Side-chain requirements for a minibinder against a Sphingomonadaceae antidote protein

The putative addiction module antidote protein from Sphingomonadaceae poses a mixed chemical problem. Its binding site joins an exposed strand, whose backbone needs hydrogen-bond partners, to a helical surface where nonpolar side chains lie among polar and charged ones. A binder must cover both while compensating the polar groups it removes from water.

The target sequence is: MLHTGSTQSIQREFDDHEEIIVNYLDSSFETGDPAIIRHTLFQIARAHGMSELARDTGMAREALYRALGENGNPTLNTLLKVAHALGVRLAIKG

The starting minibinder, of 85 residues, is: SEEEEELVEELEEEAMEIAEELAEKALEKVEEEGKPGFKMFEIEEGNVVVRIIVIVDLDEDVDIEILIKNEKTKKILKVILIEIN

The predicted pose of the binder on its target:
Amino acid sequence: MLHTGSTQSIQREFDDHEEIIVNYLDSSFETGDPAIIRHTLFQIARAHGMSELARDTGMAREALYRALGENGNPTLNTLLKVAHALGVRLAIKG
Amino acid sequence: SEEEEELVEELEEEAMEIAEELAEKALEKVEEEGKPGFKMFEIEEGNVVVRIIVIVDLDEDVDIEILIKNEKTKKILKVILIEIN
């Protein structure tokens, strides 16, 4: 479906794995909703490989599932370890 | 505003159609290459931006996030999360 209003319409498609992961996390943080942020991290972690992530973070695989899963409340340290292992750096925008 | 709400509804419908297409492409990639599928699409119309993200893991579970926001005010207008197992 085309948007034919009087305003500009710009459409972009992305295939770069790393760029998409960064934007996915960025979008989740923009919501300000911890549940959405945790969900996003969980889905990226699953796609990355939970066993590999456990190894890279030094966390037990079950601990990762508990922290990132539906009822998890990951610590700041866990969030940073996971982000780093996924190749993502968190930065502040103003 | 009423105009913004109408635009959001139109963009939501378009985003759902695009997400479906991206999910099909991402699933094909998983099946053909044996790697997770990642697809993202952005639409910008006026001050409204839509970001559509689709991730398909190796079990072919599909996750879709559609974020609609006002880029000038930074207000989140809508978030849609879809899981297909």

All structures and outcomes here are computed, not measured, and come from evaluating the interfaces of predicted complexes. In the starting model, the binder's first strand pairs with the target's strand, and the rest of its sheet lies against the target's helices. Each design makes one or more swaps in the best binder so far, called the incumbent.

(1) Introduced into the starting binder, K25R is predicted to be a neutral change for binding. Lysine and arginine at this helix position both form a salt bridge with target E13, so either positive group appears to serve. The starting design remains the incumbent.

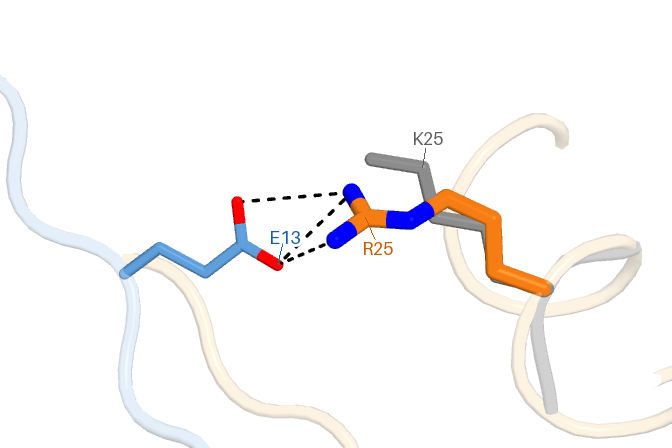
The K25R swap beside target E13, with the old side chain in gray, the new one in orange and the target in blue. Throughout, dashed lines are the polar contacts of just the one model drawn; the text goes by what most predictions agree on, which may be fewer bonds.

(2) The L67F variant is predicted to bind far more tightly than the incumbent. Leucine on the third strand rests against target S27, whereas phenylalanine reaches target Y24, S27, S28 and T31. The broad ring probably fills space along the helix that leucine leaves open. Nearby, binder E65 gains hydrogen bonds to target Y24 and H39, and binder R51 trades its salt bridge with target D26 for a hydrogen bond to the backbone of target N23. L67F is carried forward.

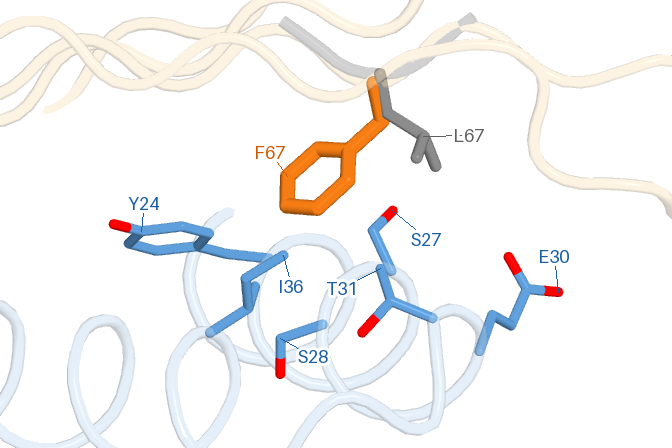
The L67F swap among target Y24, S27, S28, E30, T31 and I36.

(3) Engineered together into the incumbent, M40I and I43L greatly loosen predicted binding. Both lie on the first strand. Binder M40 makes a backbone hydrogen bond with target F14 and nestles against target F14, I20 and N23; isoleucine loses that bond and the I20 contact. Leucine at 43 loses touch with target Q11, and binder E14, F38 and F41 also shed contacts. The strand pairing seems disturbed, but this design cannot apportion the blame. Neither swap is kept.

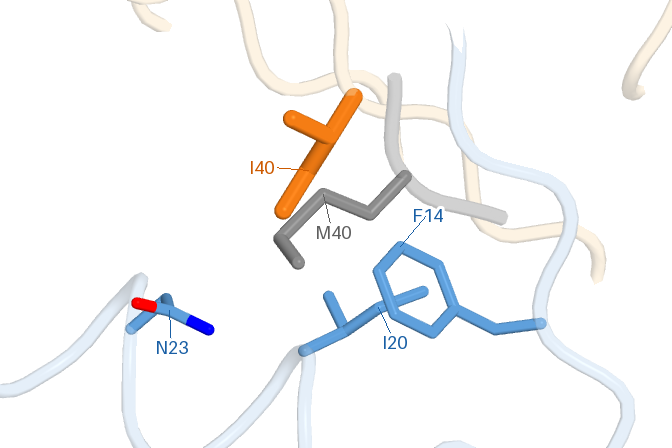
The M40I swap beside target F14, I20 and N23.

(4) With I43V, the binder performs like the incumbent in the model. Isoleucine leans on target Q11, while the shorter valine only grazes target S9, I10 and Q11, and binder E44 gains a salt bridge with target R12. The diminished contact may matter little or may be compensated. The incumbent stands.

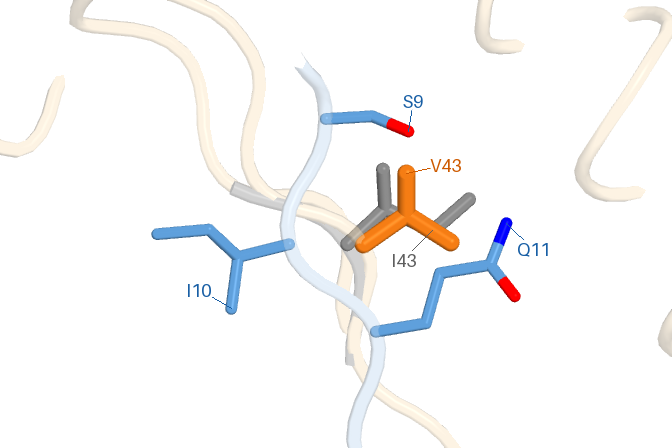
The I43V swap beside target S9, I10 and Q11.

(5) For the variant combining D57G and F67V, the computed verdict is a severely impaired binder. Glycine on the second strand gives up the salt bridge to target R46, which also exchanges binder D61 for D59 as a partner. Valine at 67 merely brushes target S27, and binder E65 loses its hydrogen bonds to target Y24 and H39. Losing the ring is a plausible cause, given design 2, although glycine's flexibility may contribute. Both swaps are discarded.

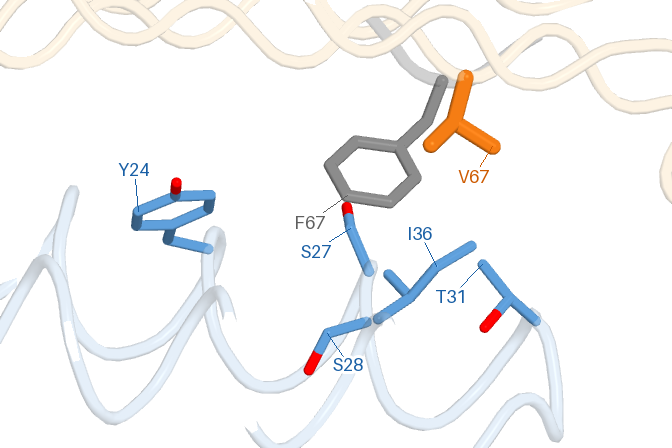
The F67V swap among target Y24, S27, S28, T31 and I36.

(6) When M40I is tried alone, modelled binding drops sharply. The complex cannot be placed reliably, so the new contacts are unknown. Isoleucine branches close to the backbone and may be unable to follow flexible methionine between target F14, I20 and N23. This swap could by itself account for the loss in design 3, and M40 stays.

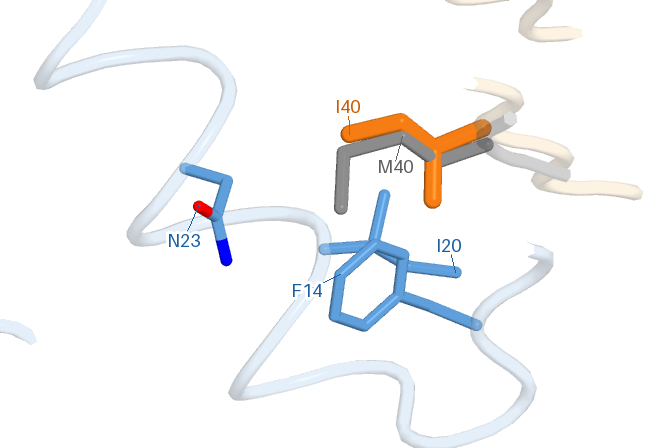
The M40I swap with target F14, I20 and N23.

(7) Introduced into the incumbent, I43Y is a predicted setback for binding. Tyrosine touches target Q11 as isoleucine does, but binder E14 loses its hydrogen bond to that glutamine. New contacts from binder E44 to target I10 and binder L81 to target H39 do not rescue the design. Since valine is tolerated here, the ring's bulk may be the difficulty. I43 is retained.

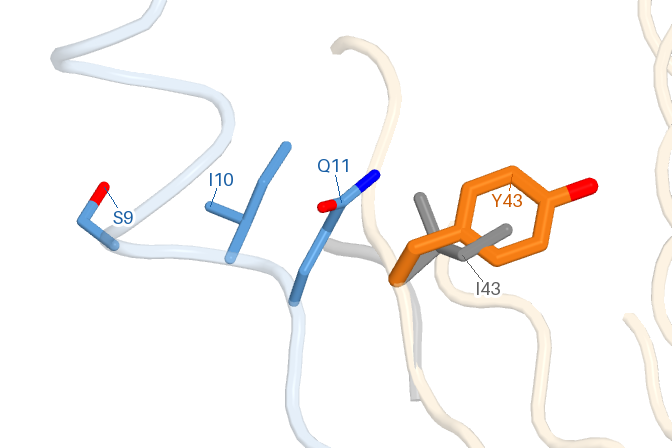
The I43Y swap beside target S9, I10 and Q11.

(8) The L22V variant is expected to bind less tightly than the incumbent. This helix leucine only skims target E13; valine makes no lasting contact, while binder L81 gains one with target H39. These contacts do not explain the loss. Valine's lower helix propensity might unsettle the binder's own fold, and the swap is dropped.

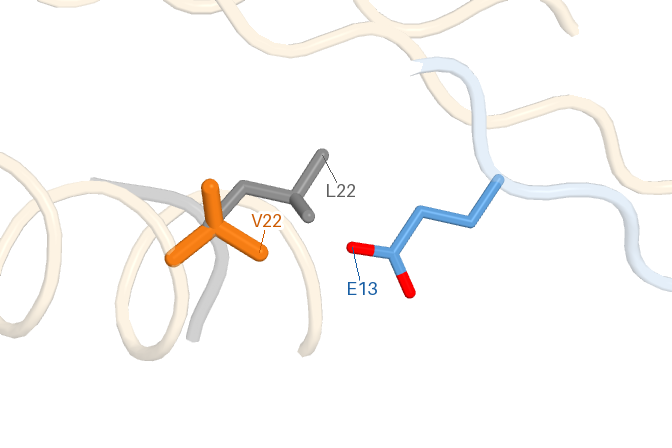
The L22V swap near target E13.

(9) Engineered into the second strand, R51Y preserves predicted binding. Arginine's hydrogen bonds to target N23 and S27 give way to a tyrosine contact with target F14. Elsewhere, contacts form with target Y24 and Q43, while salt bridges to target D15 and R46 and a hydrogen bond to target Y24 disappear. The gains and losses apparently balance, and the incumbent keeps R51.

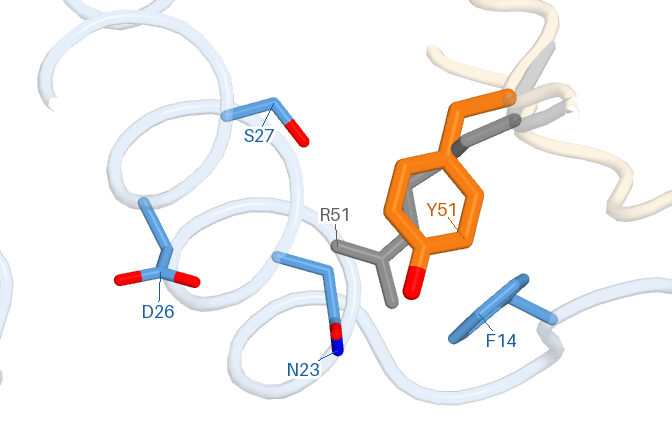
The R51Y swap among target F14, N23, D26 and S27.

(10) Assessed with I53T, the binder is predicted to match the incumbent. Both side chains meet target Y24 from the second strand, suggesting that a smaller branched residue suffices. Binder M40 gains contact with that tyrosine, while binder K39, I43 and R51 lose interactions. The swap is not adopted.

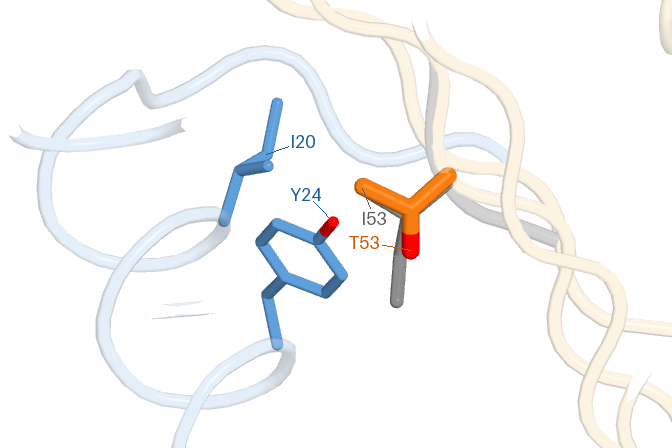
The I53T swap beside target I20 and Y24.

(11) For E45N together with D63M, the computed verdict is an improved binder. Position 45 on the first strand touches target S9 before and after. On the third strand, aspartate's hydrogen bonds to target Y24 and H39 give way to methionine lying against Y24, with the target Q43 contact preserved. Binder E65 and E83 no longer rest against target H39. Both swaps remove a negative charge, which may lower the cost of shedding water, but neither can be credited from this design alone. Both are carried forward.

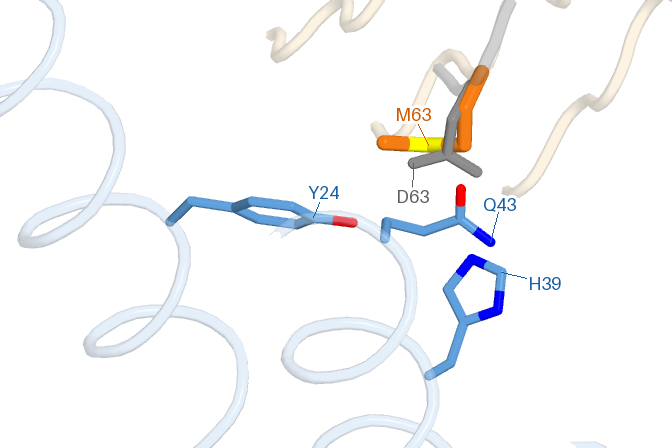
The D63M swap beside target Y24, H39 and Q43.

(12) When P36A is tried, binding holds steady in the model. Alanine in this loop meets target A47 just as proline does, so the rigid ring appears dispensable. The incumbent is unchanged.

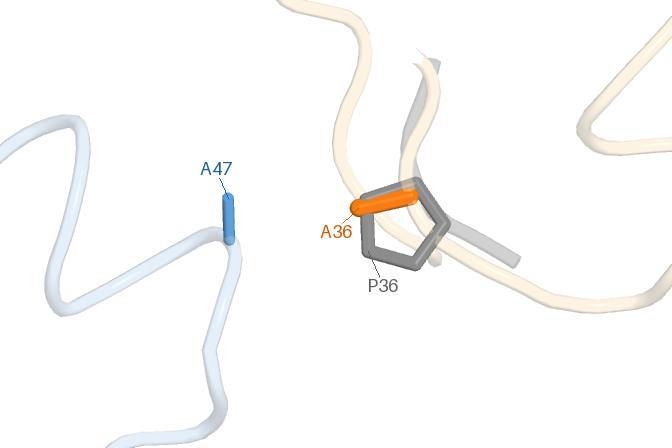
The P36A swap beside target A47.

(13) Introduced into the incumbent, D57F is a predicted improvement for binding. Aspartate's salt bridge with target R46 is replaced by a ring lying against target R46 and A47. Binder D59 takes up a salt bridge with that arginine, and binder K39 gains one with target E13. The likely advantage is that phenylalanine covers the arginine's flank and the adjoining alanine while neighbouring acids satisfy the charge. D57F is carried forward.

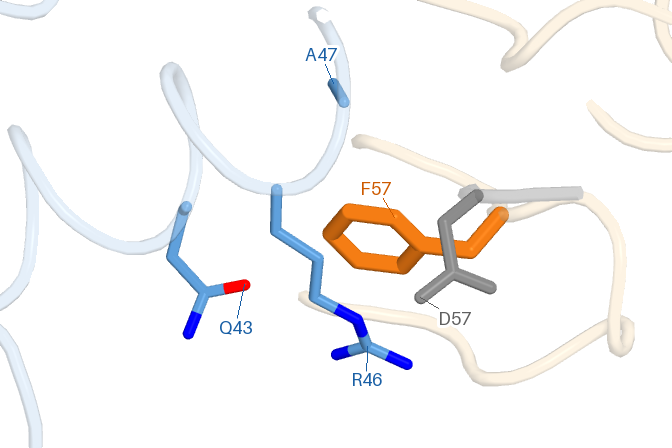
The D57F swap beside target Q43, R46 and A47.

(14) The variant bearing N45E and I76V is predicted to bind about as tightly as the incumbent. Glutamate still touches target S9, and valine on the fourth strand still reaches target E30 and T31. Restoring E45 at no evident cost points to D63M as the source of the gain in design 11, unless the present swaps offset each other. Neither is kept.

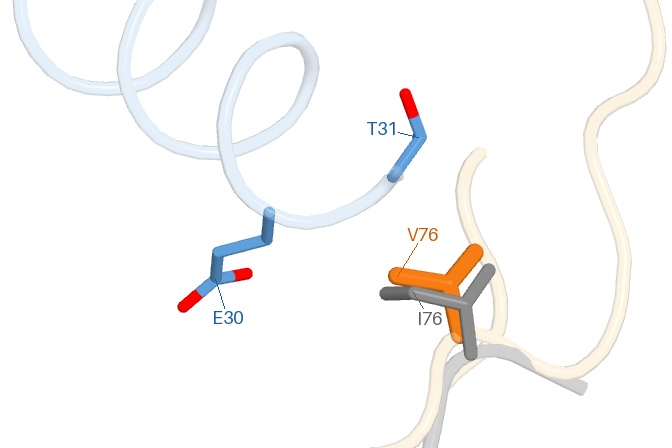
The I76V swap beside target E30 and T31.

(15) Engineered into the incumbent, F57T loosens modelled binding. Threonine stays against target R46 but no longer reaches target A47. Binder K39 and D59 lose their newly gained salt bridges and binder M63 leaves target Y24, although binder E83 now pairs with target R46. Being uncharged is apparently not enough at 57, where the ring's large surface seems to matter. F57 stays.

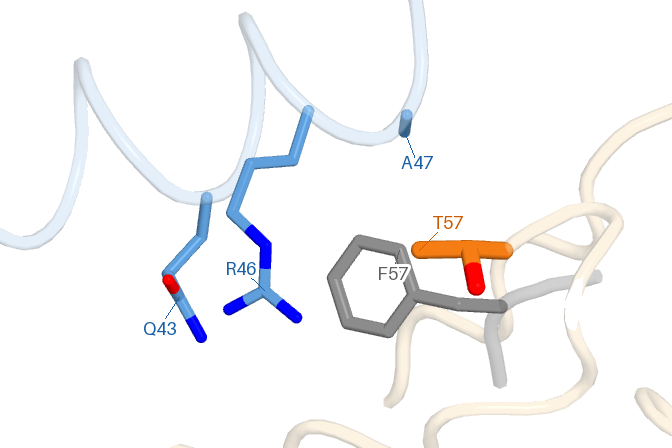
The F57T swap beside target Q43, R46 and A47.

(16) With M63N, the binder's computed performance resembles the incumbent's. Asparagine replaces methionine's nonpolar contact on target Y24 with hydrogen bonds to target Y24 and H39. It still touches target Q43, as binder I55 now does. These are the bonds aspartate makes, so the earlier gain probably reflects removal of charge more than added nonpolar surface. M63 is retained.

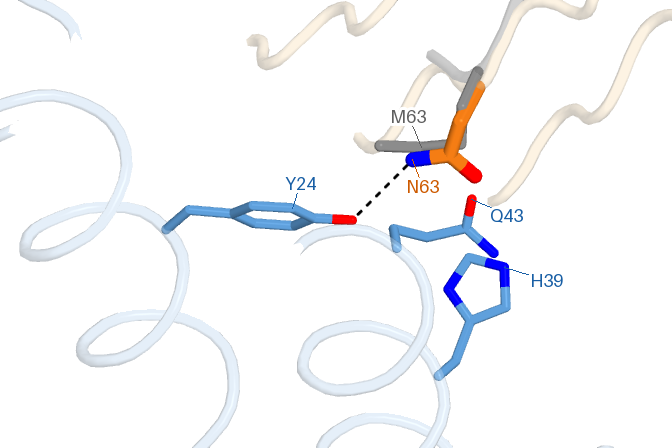
The M63N swap beside target Y24, H39 and Q43.

(17) For N45Q, the predicted verdict is an equivalent binder. The longer amide keeps the contact with target S9 and extends to target Q8, but touching more of this loop seems to bring little benefit. The incumbent keeps N45.

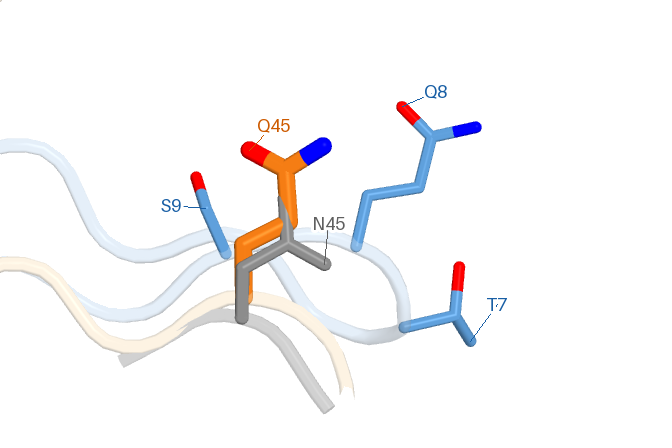
The N45Q swap beside target T7, Q8 and S9.

(18) When I76V is tried alone, modelled binding holds steady. Valine preserves the contacts with target E30 and T31, so isoleucine's extra carbon appears unnecessary. This also makes hidden compensation in design 14 unlikely. The swap is not adopted.

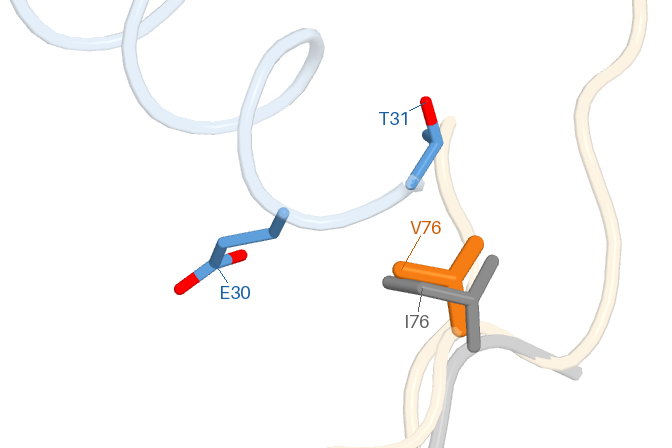
The I76V swap with target E30 and T31.

The best binder overall is design 13, which carries E45N, D57F, D63M and L67F. It is predicted to bind far better than the starting design, and its interface is modelled with confidence.

Its sequence is: SEEEEELVEELEEEAMEIAEELAEKALEKVEEEGKPGFKMFEIENGNVVVRIIVIVFLDEDVMIEIFIKNEKTKKILKVILIEIN

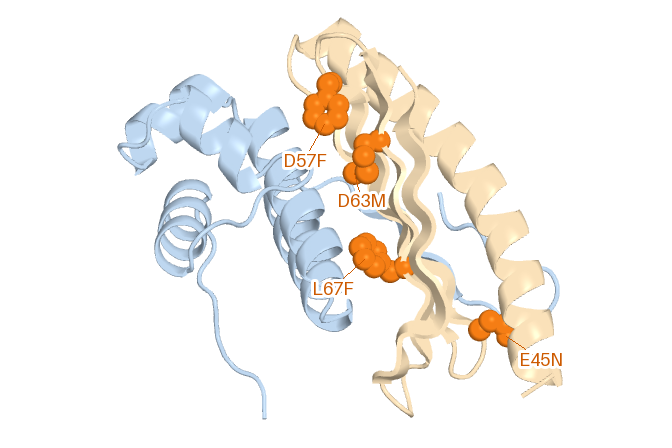
The final complex, with the target in pale blue, the binder in pale orange and the side chains changed from the start as orange spheres.

The predictions favor a binder whose first strand pairs, through the backbones of M40, E42 and E44, with target F14, R12 and I10, while binder F38 covers the adjacent helical surface. Among the side chains tested, they favor flexible methionine at 40, phenylalanine at 67 against the target helix from Y24 to T31, and phenylalanine at 57 over target R46 and A47, with acids nearby to pair with the arginine. Position 63, facing target Y24, H39 and Q43, appears best uncharged, whether methionine or asparagine.

Binder positions 25, 36, 45, 51, 53 and 76 tolerate the alternatives tried. The models argue against isoleucine at 40, tyrosine at 43, valine at helix position 22, and giving up either ring at 57 or 67 for the smaller side chains tested.